# Shaping a minibinder for a sigma factor domain

Our target is an Actinomycetota protein containing an RNA polymerase sigma factor 70 region 4 type 2 domain. The site is mostly helical, a nonpolar patch bordered by charged side chains.

Target sequence: MTPGTYDRALARLPEKYGRALTLNNAGVPTDEICRQLSIEPDALEALLEIARRKLRTLLCDRSATAE

Our 94-residue starting binder: MSPLELFDRMVREGPEAMRRKGFSEEDVRRYERAARRAREEFLEALAEGRIRSDEEVLDFQAEFFVIRQPFSAEAHLALAEFFNERFDRVRARQ

The two are predicted to dock like this:
């Protein structure tokens, strides 16, 4: 998998999910992520789990997910 | 299956998932009360053409139930697992 493929899949997620993954991967503290996204602190891990599953699906579902 | 039928099915299945994880009946009642409010918002979204696929039905519900409700972190995760299984199911039918 190439870095461009990952970034393109990330951009295809609904905005809140893509932003959550981007901020989390960059090491942004969880409280800051929740503040930026206006989400309950206790919901962040759940949001990330949904986002990760959506991303995995985009990366794996199509036989040609790589360009 | 209609978007409303799918919505209602997911609402019915949520409490079972919560009970299997050992969450309180109070949490289940909170989910069920929220489901009535969510249904009103969902019907408005449908009427405005904002729900255009089975995945979008599930996206609406996940936003409402997993992200917006004041559950414990553990309850939020259980619902996320429930919704992830349903997302997979919807995609398998396409």

Binder helices 3 and 4 cover the target's Ala46, Leu47 and Ile50, while their acidic residues pair with its Lys16, Arg53 and Lys54. Every structure and outcome here is a computed prediction, with nothing measured at the bench. Each trial mutates the running best binder and is compared with it.

## Trial 1

We change glutamate 55 to glutamine, glutamate 85 to leucine and phenylalanine 87 to arginine. This is expected to hurt badly. Binder Glu55 and Phe87 originally meet target Lys54 from helices 3 and 4, while Glu85 has no steady partner. The variant cannot be placed reliably, perhaps because that lysine loses an acid and gains a positive neighbor.

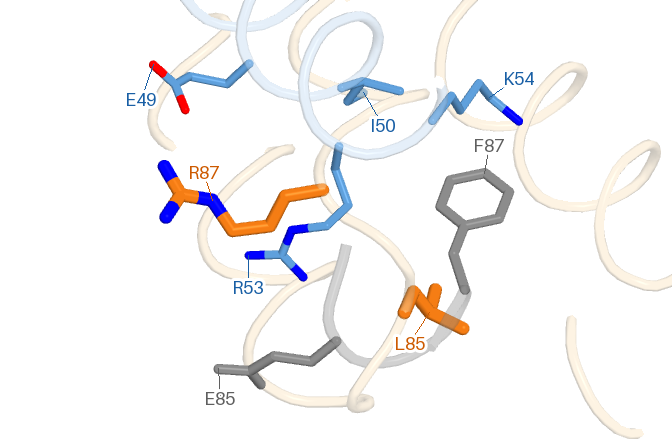
Phenylalanine 87 to arginine and glutamate 85 to leucine, old side chains gray and new orange, with target residues including Lys54 in blue. In every panel, a dashed line is a polar contact in that particular model; some don't hold up in repeat predictions, and the text doesn't count them.

## Trial 2

Serine 72 to aspartate, leucine 77 to glutamate and phenylalanine 87 to tyrosine are together expected to hurt. Loop position 72 still only grazes target Asp42. Tyr87 adds target Ile50, but binder Val66 loses it. On helix 4, position 77 gives up target Glu45 and Ala46, plausibly through repulsion between glutamates.

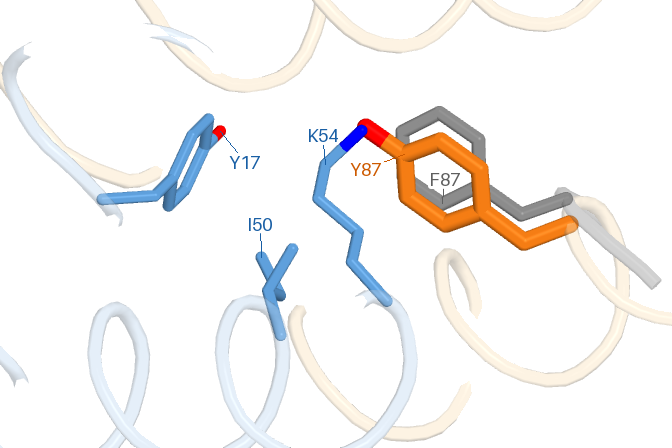
Phenylalanine 87 to tyrosine, with target Tyr17, Ile50 and Lys54.

## Trial 3

Next come valine 66 to methionine, leucine 77 to tyrosine and aspartate 88 to leucine, which are expected to hurt greatly. No dependable binding arrangement emerges. The larger side chains may crowd target Ile50 and Ala46, and leucine cannot replace Asp88's salt bridge to target Arg53.

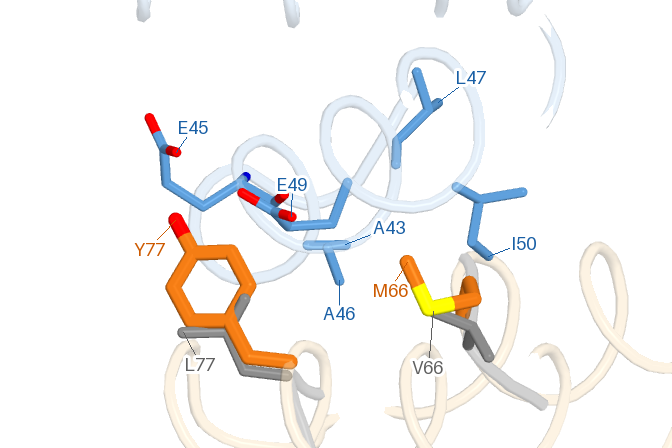
Leucine 77 to tyrosine and valine 66 to methionine, overlaid on the earlier pose with target Ala46 and Ile50.

## Trial 4

Changing isoleucine 67 to valine, leucine 77 to proline and phenylalanine 87 to tryptophan is expected to hurt severely. Ile67, on helix 3, originally rests against target Tyr17, Ile39 and Leu47. The new contacts are uncertain, but valine has less reach, and proline probably distorts helix 4.

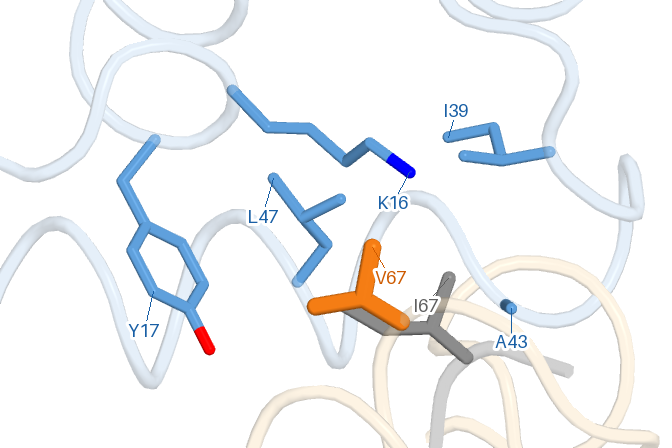
Isoleucine 67 to valine, overlaid with target Tyr17, Ile39 and Leu47.

## Trial 5

Now take alanine 62 to methionine and alanine 80 to glutamate. The pair is expected to hurt substantially, leaving no reliable placement. Ala62 on helix 3 brushes target Tyr17 and Ile50, and Ala80 on helix 4 sits against target Ala46 and Ile50. Longer side chains may not fit there.

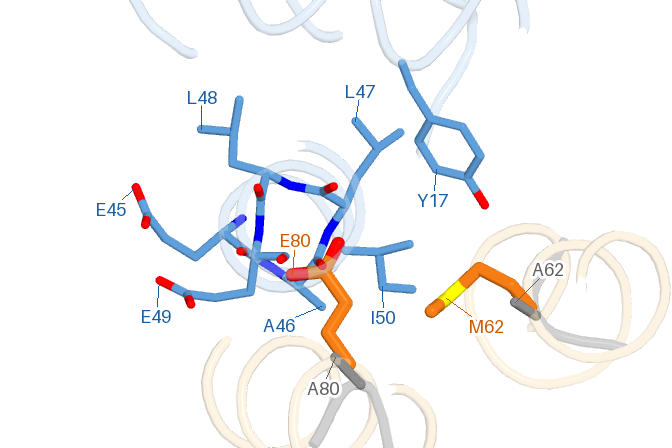
Alanine 80 to glutamate and alanine 62 to methionine, overlaid with target Tyr17, Ala46 and Ile50.

## Trial 6

On helix 4, leucine 77 to phenylalanine, phenylalanine 87 to arginine and aspartate 88 to serine are expected to hurt sharply. The complex becomes uncertain. Removing target Arg53's acidic partner while putting arginine beside target Lys54 may make this edge repulsive.

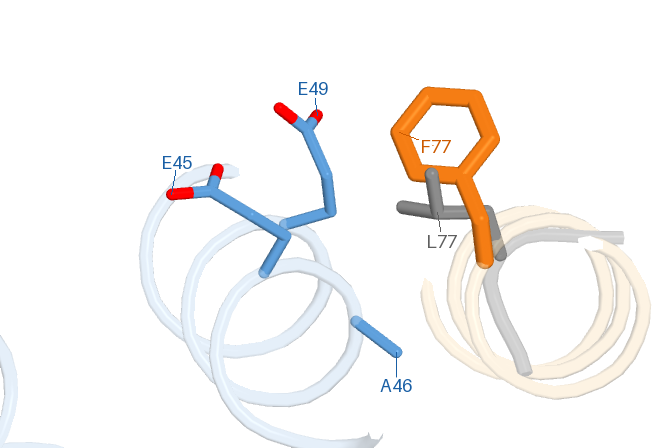
Leucine 77 to phenylalanine, overlaid with target Glu45, Ala46 and Glu49.

## Trial 7

We try leucine 77 to tyrosine, phenylalanine 87 to tryptophan and arginine 91 to asparagine, a set that is expected to hurt. Tyr77 trades target Glu45 and Ala46 for Glu49. Trp87 adds a hydrogen bond to target Thr57, which position 91 still touches. Losses elsewhere may outweigh that: binder Glu55 releases target Lys54, and binder Asn84 leaves target Ile50.

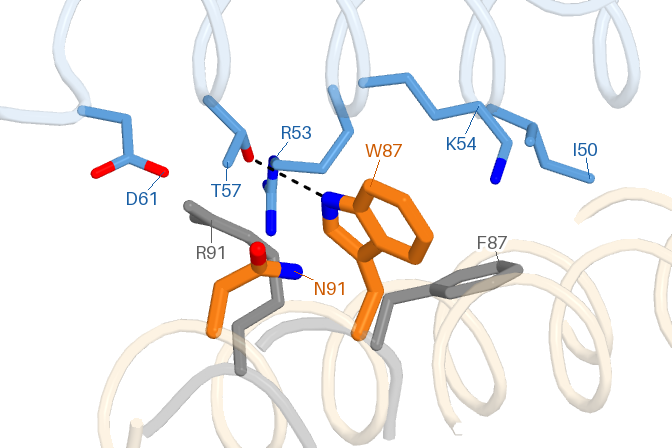
Phenylalanine 87 to tryptophan and arginine 91 to asparagine, with target Lys54 and Thr57.

## Trial 8

Glutamate 55 to lysine, glutamate 63 to arginine and histidine 76 to phenylalanine are expected to hurt heavily. The helix 3 glutamates originally pair with target Lys54 and Lys16, while His76 lies against target Asp42 and Ala43. No trustworthy arrangement results, plausibly because attraction to those lysines becomes repulsion.

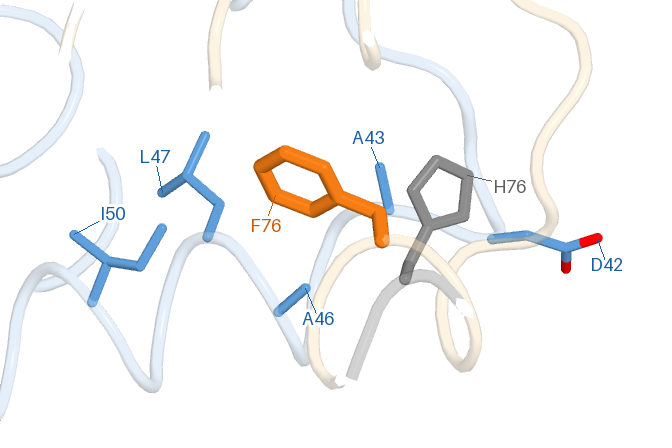
Histidine 76 to phenylalanine, overlaid with target Asp42 and Ala43.

## Trial 9

Consider alanine 80 to valine with asparagine 84 to serine. This is expected to hurt a great deal. On helix 4, Asn84 hydrogen-bonds to the target's Glu49 backbone and touches its Ile50 and Arg53. The new contacts are unresolved, but serine may fall short, and branched valine may crowd the patch.

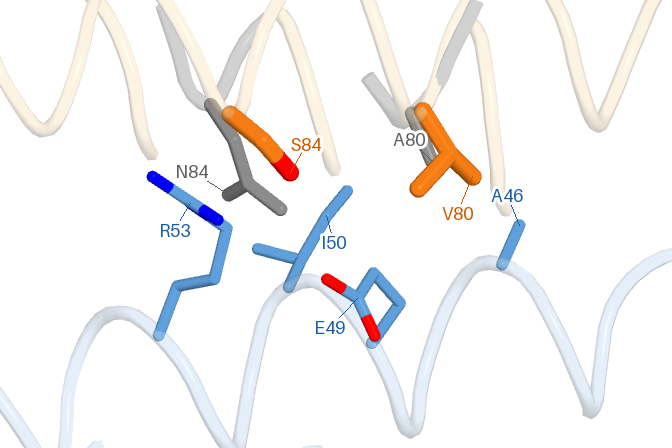
Asparagine 84 to serine and alanine 80 to valine, with target Ala46, Glu49 and Ile50.

## Trial 10

Together, glutamate 55 to histidine, glutamate 63 to arginine and alanine 80 to isoleucine are expected to hurt badly. The binder finds no convincing position, possibly because target Lys54 and Lys16 lose acidic partners while extra bulk presses on target Ala46 and Ile50.

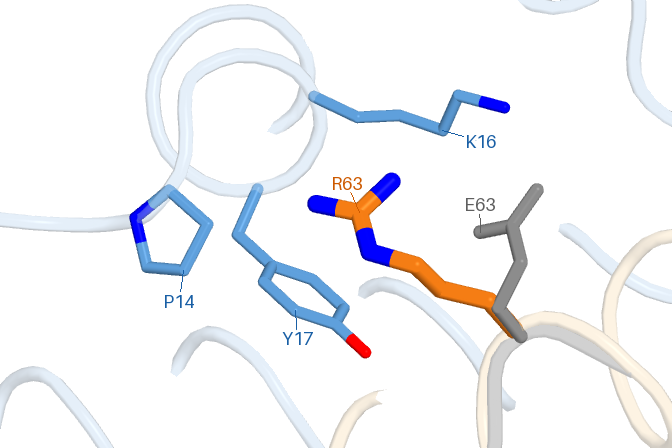
Glutamate 63 to arginine, overlaid with target Pro14, Lys16 and Tyr17.

## Trial 11

Here we have phenylalanine 71 to lysine, glutamate 85 to isoleucine and arginine 91 to lysine. They are expected to hurt severely, leaving the binder's placement uncertain. The old contacts do not explain this: loop residue Phe71 skims target Asp42, Glu85 has no steady partner, and Arg91 touches target Thr57.

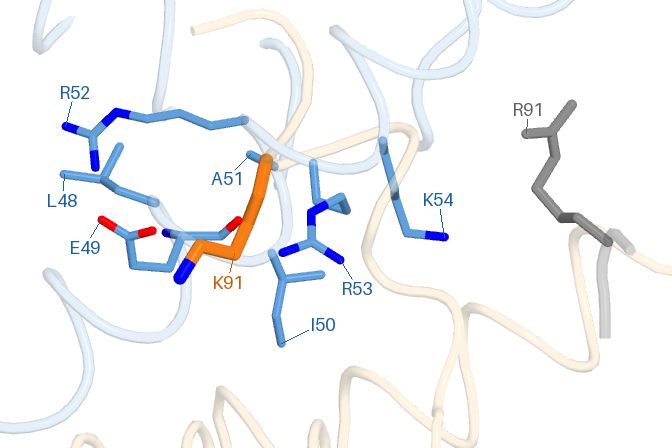
Arginine 91 to lysine, overlaid with target Arg53 and Lys54.

## Trial 12

Changing isoleucine 67 to serine, alanine 73 to lysine and arginine 91 to tyrosine is expected to help. Ser67 gives up target Tyr17 and Leu47, keeps Ile39, and forms a backbone-to-backbone hydrogen bond with target Glu40, perhaps because a smaller residue lets the chains approach. On helix 4, Lys73 adds a salt bridge to target Glu45, and Tyr91 retains target Thr57. Binder Val66 also gains target Ala46. All three mutations enter the running best.

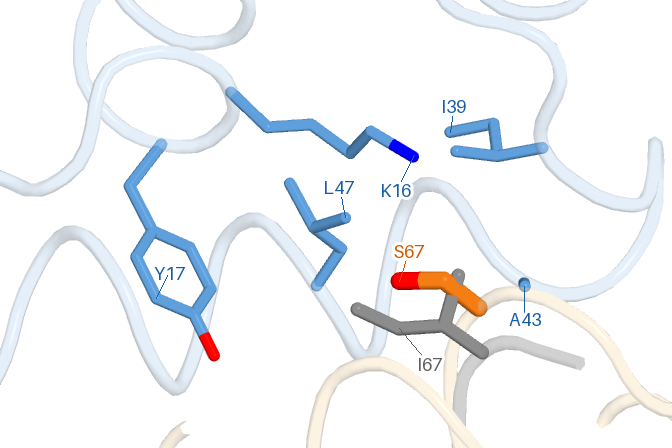
Isoleucine 67 to serine, with target Tyr17, Ile39 and Leu47.

## Trial 13

Glutamate 63 to glutamine with asparagine 84 to methionine is expected to hurt. Gln63 touches target Tyr17 but forfeits the salt bridge to target Lys16. Met84 adds packing against target Glu49, while binder Phe87 loses target Lys54. The new packing apparently fails to cover these losses.

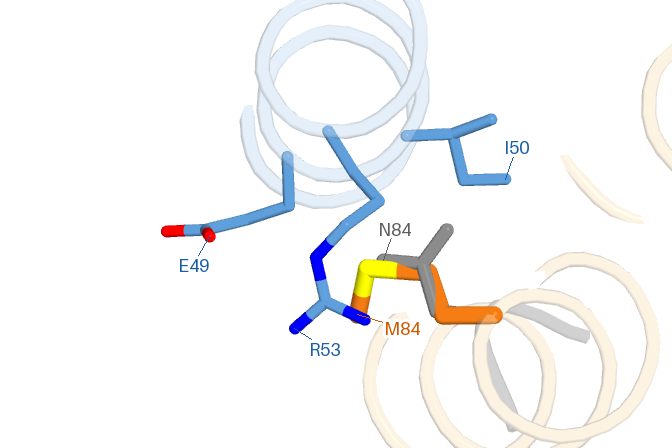
Asparagine 84 to methionine, with target Glu49, Ile50 and Arg53.

## Trial 14

We turn to valine 66 to methionine, glutamine 69 to phenylalanine and asparagine 84 to tryptophan, which are expected to hurt. Met66 keeps the same partners, and loop position 69 still hardly reaches target Glu40. Trp84 extends to target Lys54 and may displace its neighbors: binder Phe87 loses that lysine, and binder Asp88 cedes target Arg53 to binder Glu81. Binder Lys73 also loses packing against target Glu45.

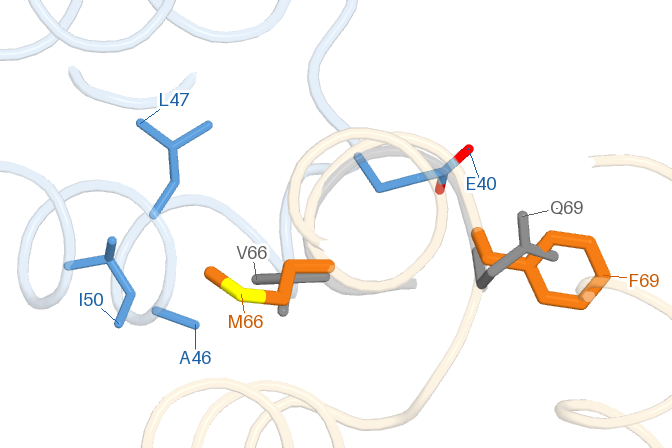
Valine 66 to methionine and glutamine 69 to phenylalanine, with target Glu40, Ala46 and Ile50.

## Trial 15

Valine 66 to isoleucine with histidine 76 to lysine is expected to help. On helix 3, Ile66 keeps target Ala46 and exchanges Ile50 for Ala43. Lys76 meets target Asp42 and Ala43 as histidine did, and its charge may suit this acidic edge, although no salt bridge appears. We carry both forward.

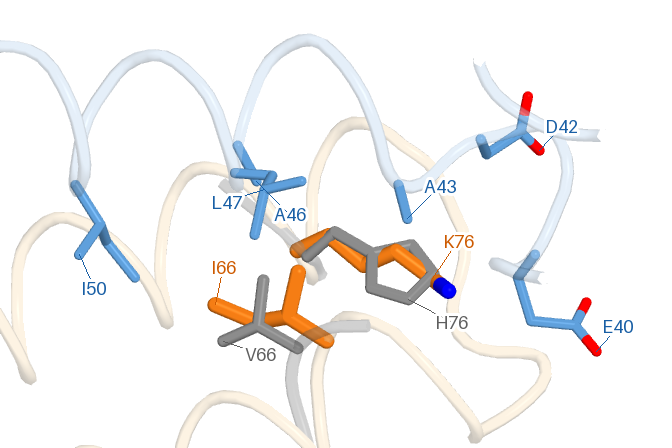
Valine 66 to isoleucine and histidine 76 to lysine, with target Asp42, Ala43 and Ala46.

## Trial 16

Now come valine 11 to asparagine, alanine 75 to valine and phenylalanine 87 to leucine. These are expected to help. Positions 11, on helix 1, and 75, on helix 4, have no steady target contact. Leu87 keeps target Lys54 but leaves Ile50, which binder Phe83 picks up, perhaps using the freed space. Binder Lys73 loses its salt bridge to target Glu45, and binder Lys76 leaves target Asp42. We keep all three mutations.

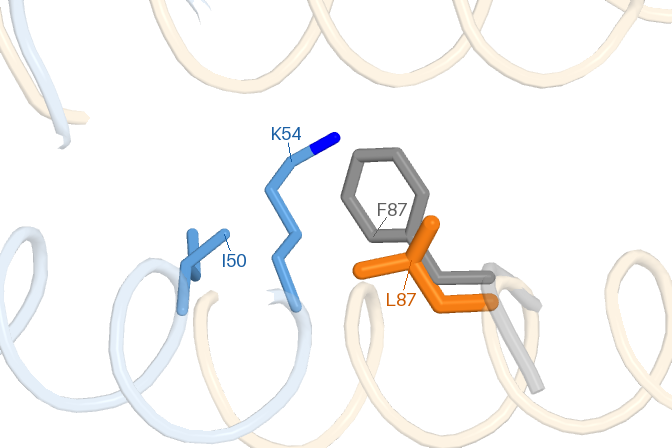
Phenylalanine 87 to leucine, with target Ile50 and Lys54.

## Trial 17

Lysine 73 to alanine, alanine 80 to valine and asparagine 84 to phenylalanine are expected to hurt. Ala73 still touches target Asp42. Val80 adds target Glu49, but Phe84 loses the hydrogen bond to that residue's backbone. Binder Ile66 moves from target Ala46 to Leu47, and binder Ser67 loses target Ile39 and Glu40, suggesting that bulk on helix 4 shifts helix 3.

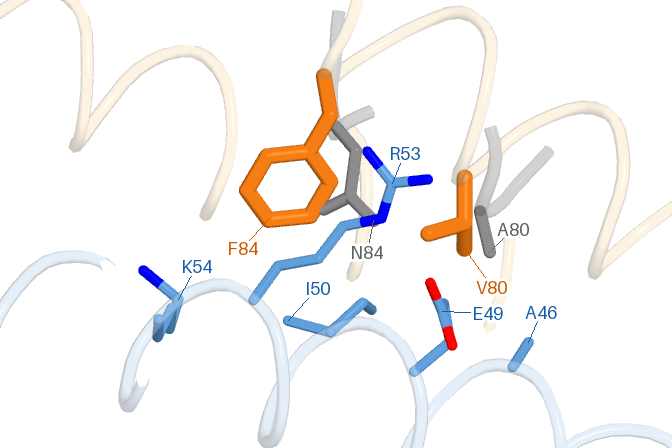
Asparagine 84 to phenylalanine and alanine 80 to valine, with target Glu49, Ile50 and Arg53.

## What this target wants

The overall best design carries the mutations of trials 12, 15 and 16, which together are expected to help greatly over the start, and its interface is confidently predicted.

Its sequence: MSPLELFDRMNREGPEAMRRKGFSEEDVRRYERAARRAREEFLEALAEGRIRSDEEVLDFQAEFFISRQPFSKEVKLALAEFFNERLDRVYARQ

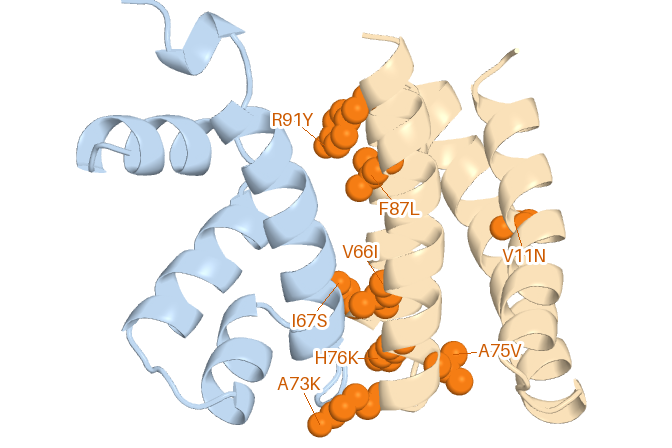
The whole final complex, target pale blue and binder pale orange, with side chains changed from the start as orange spheres.

The predictions favor acids facing the target's basic residues: binder Glu55 and Asp59 at Lys54, Glu63 at Lys16, and Asp88 at Arg53. Over the target's Ala43, Ala46 and Ile50, they favor the binder's nonpolar Ile66, Leu77 and Phe83 around a small Ala80.

Binder Ser67 and Asn84 supply hydrogen bonds to the target's backbone, and binder Lys73 and Lys76 lie by its acidic edge. Farther along helix 4, Leu87 rests on target Lys54, and aromatic Tyr91 covers target Arg53 and Thr57.

Mutations always come in groups here, so none earns credit or blame alone. Still, the predictions consistently disfavor combinations that remove salt-bridging acids, replace binder Leu77 or Asn84, enlarge binder Ala80, or put arginine at position 87.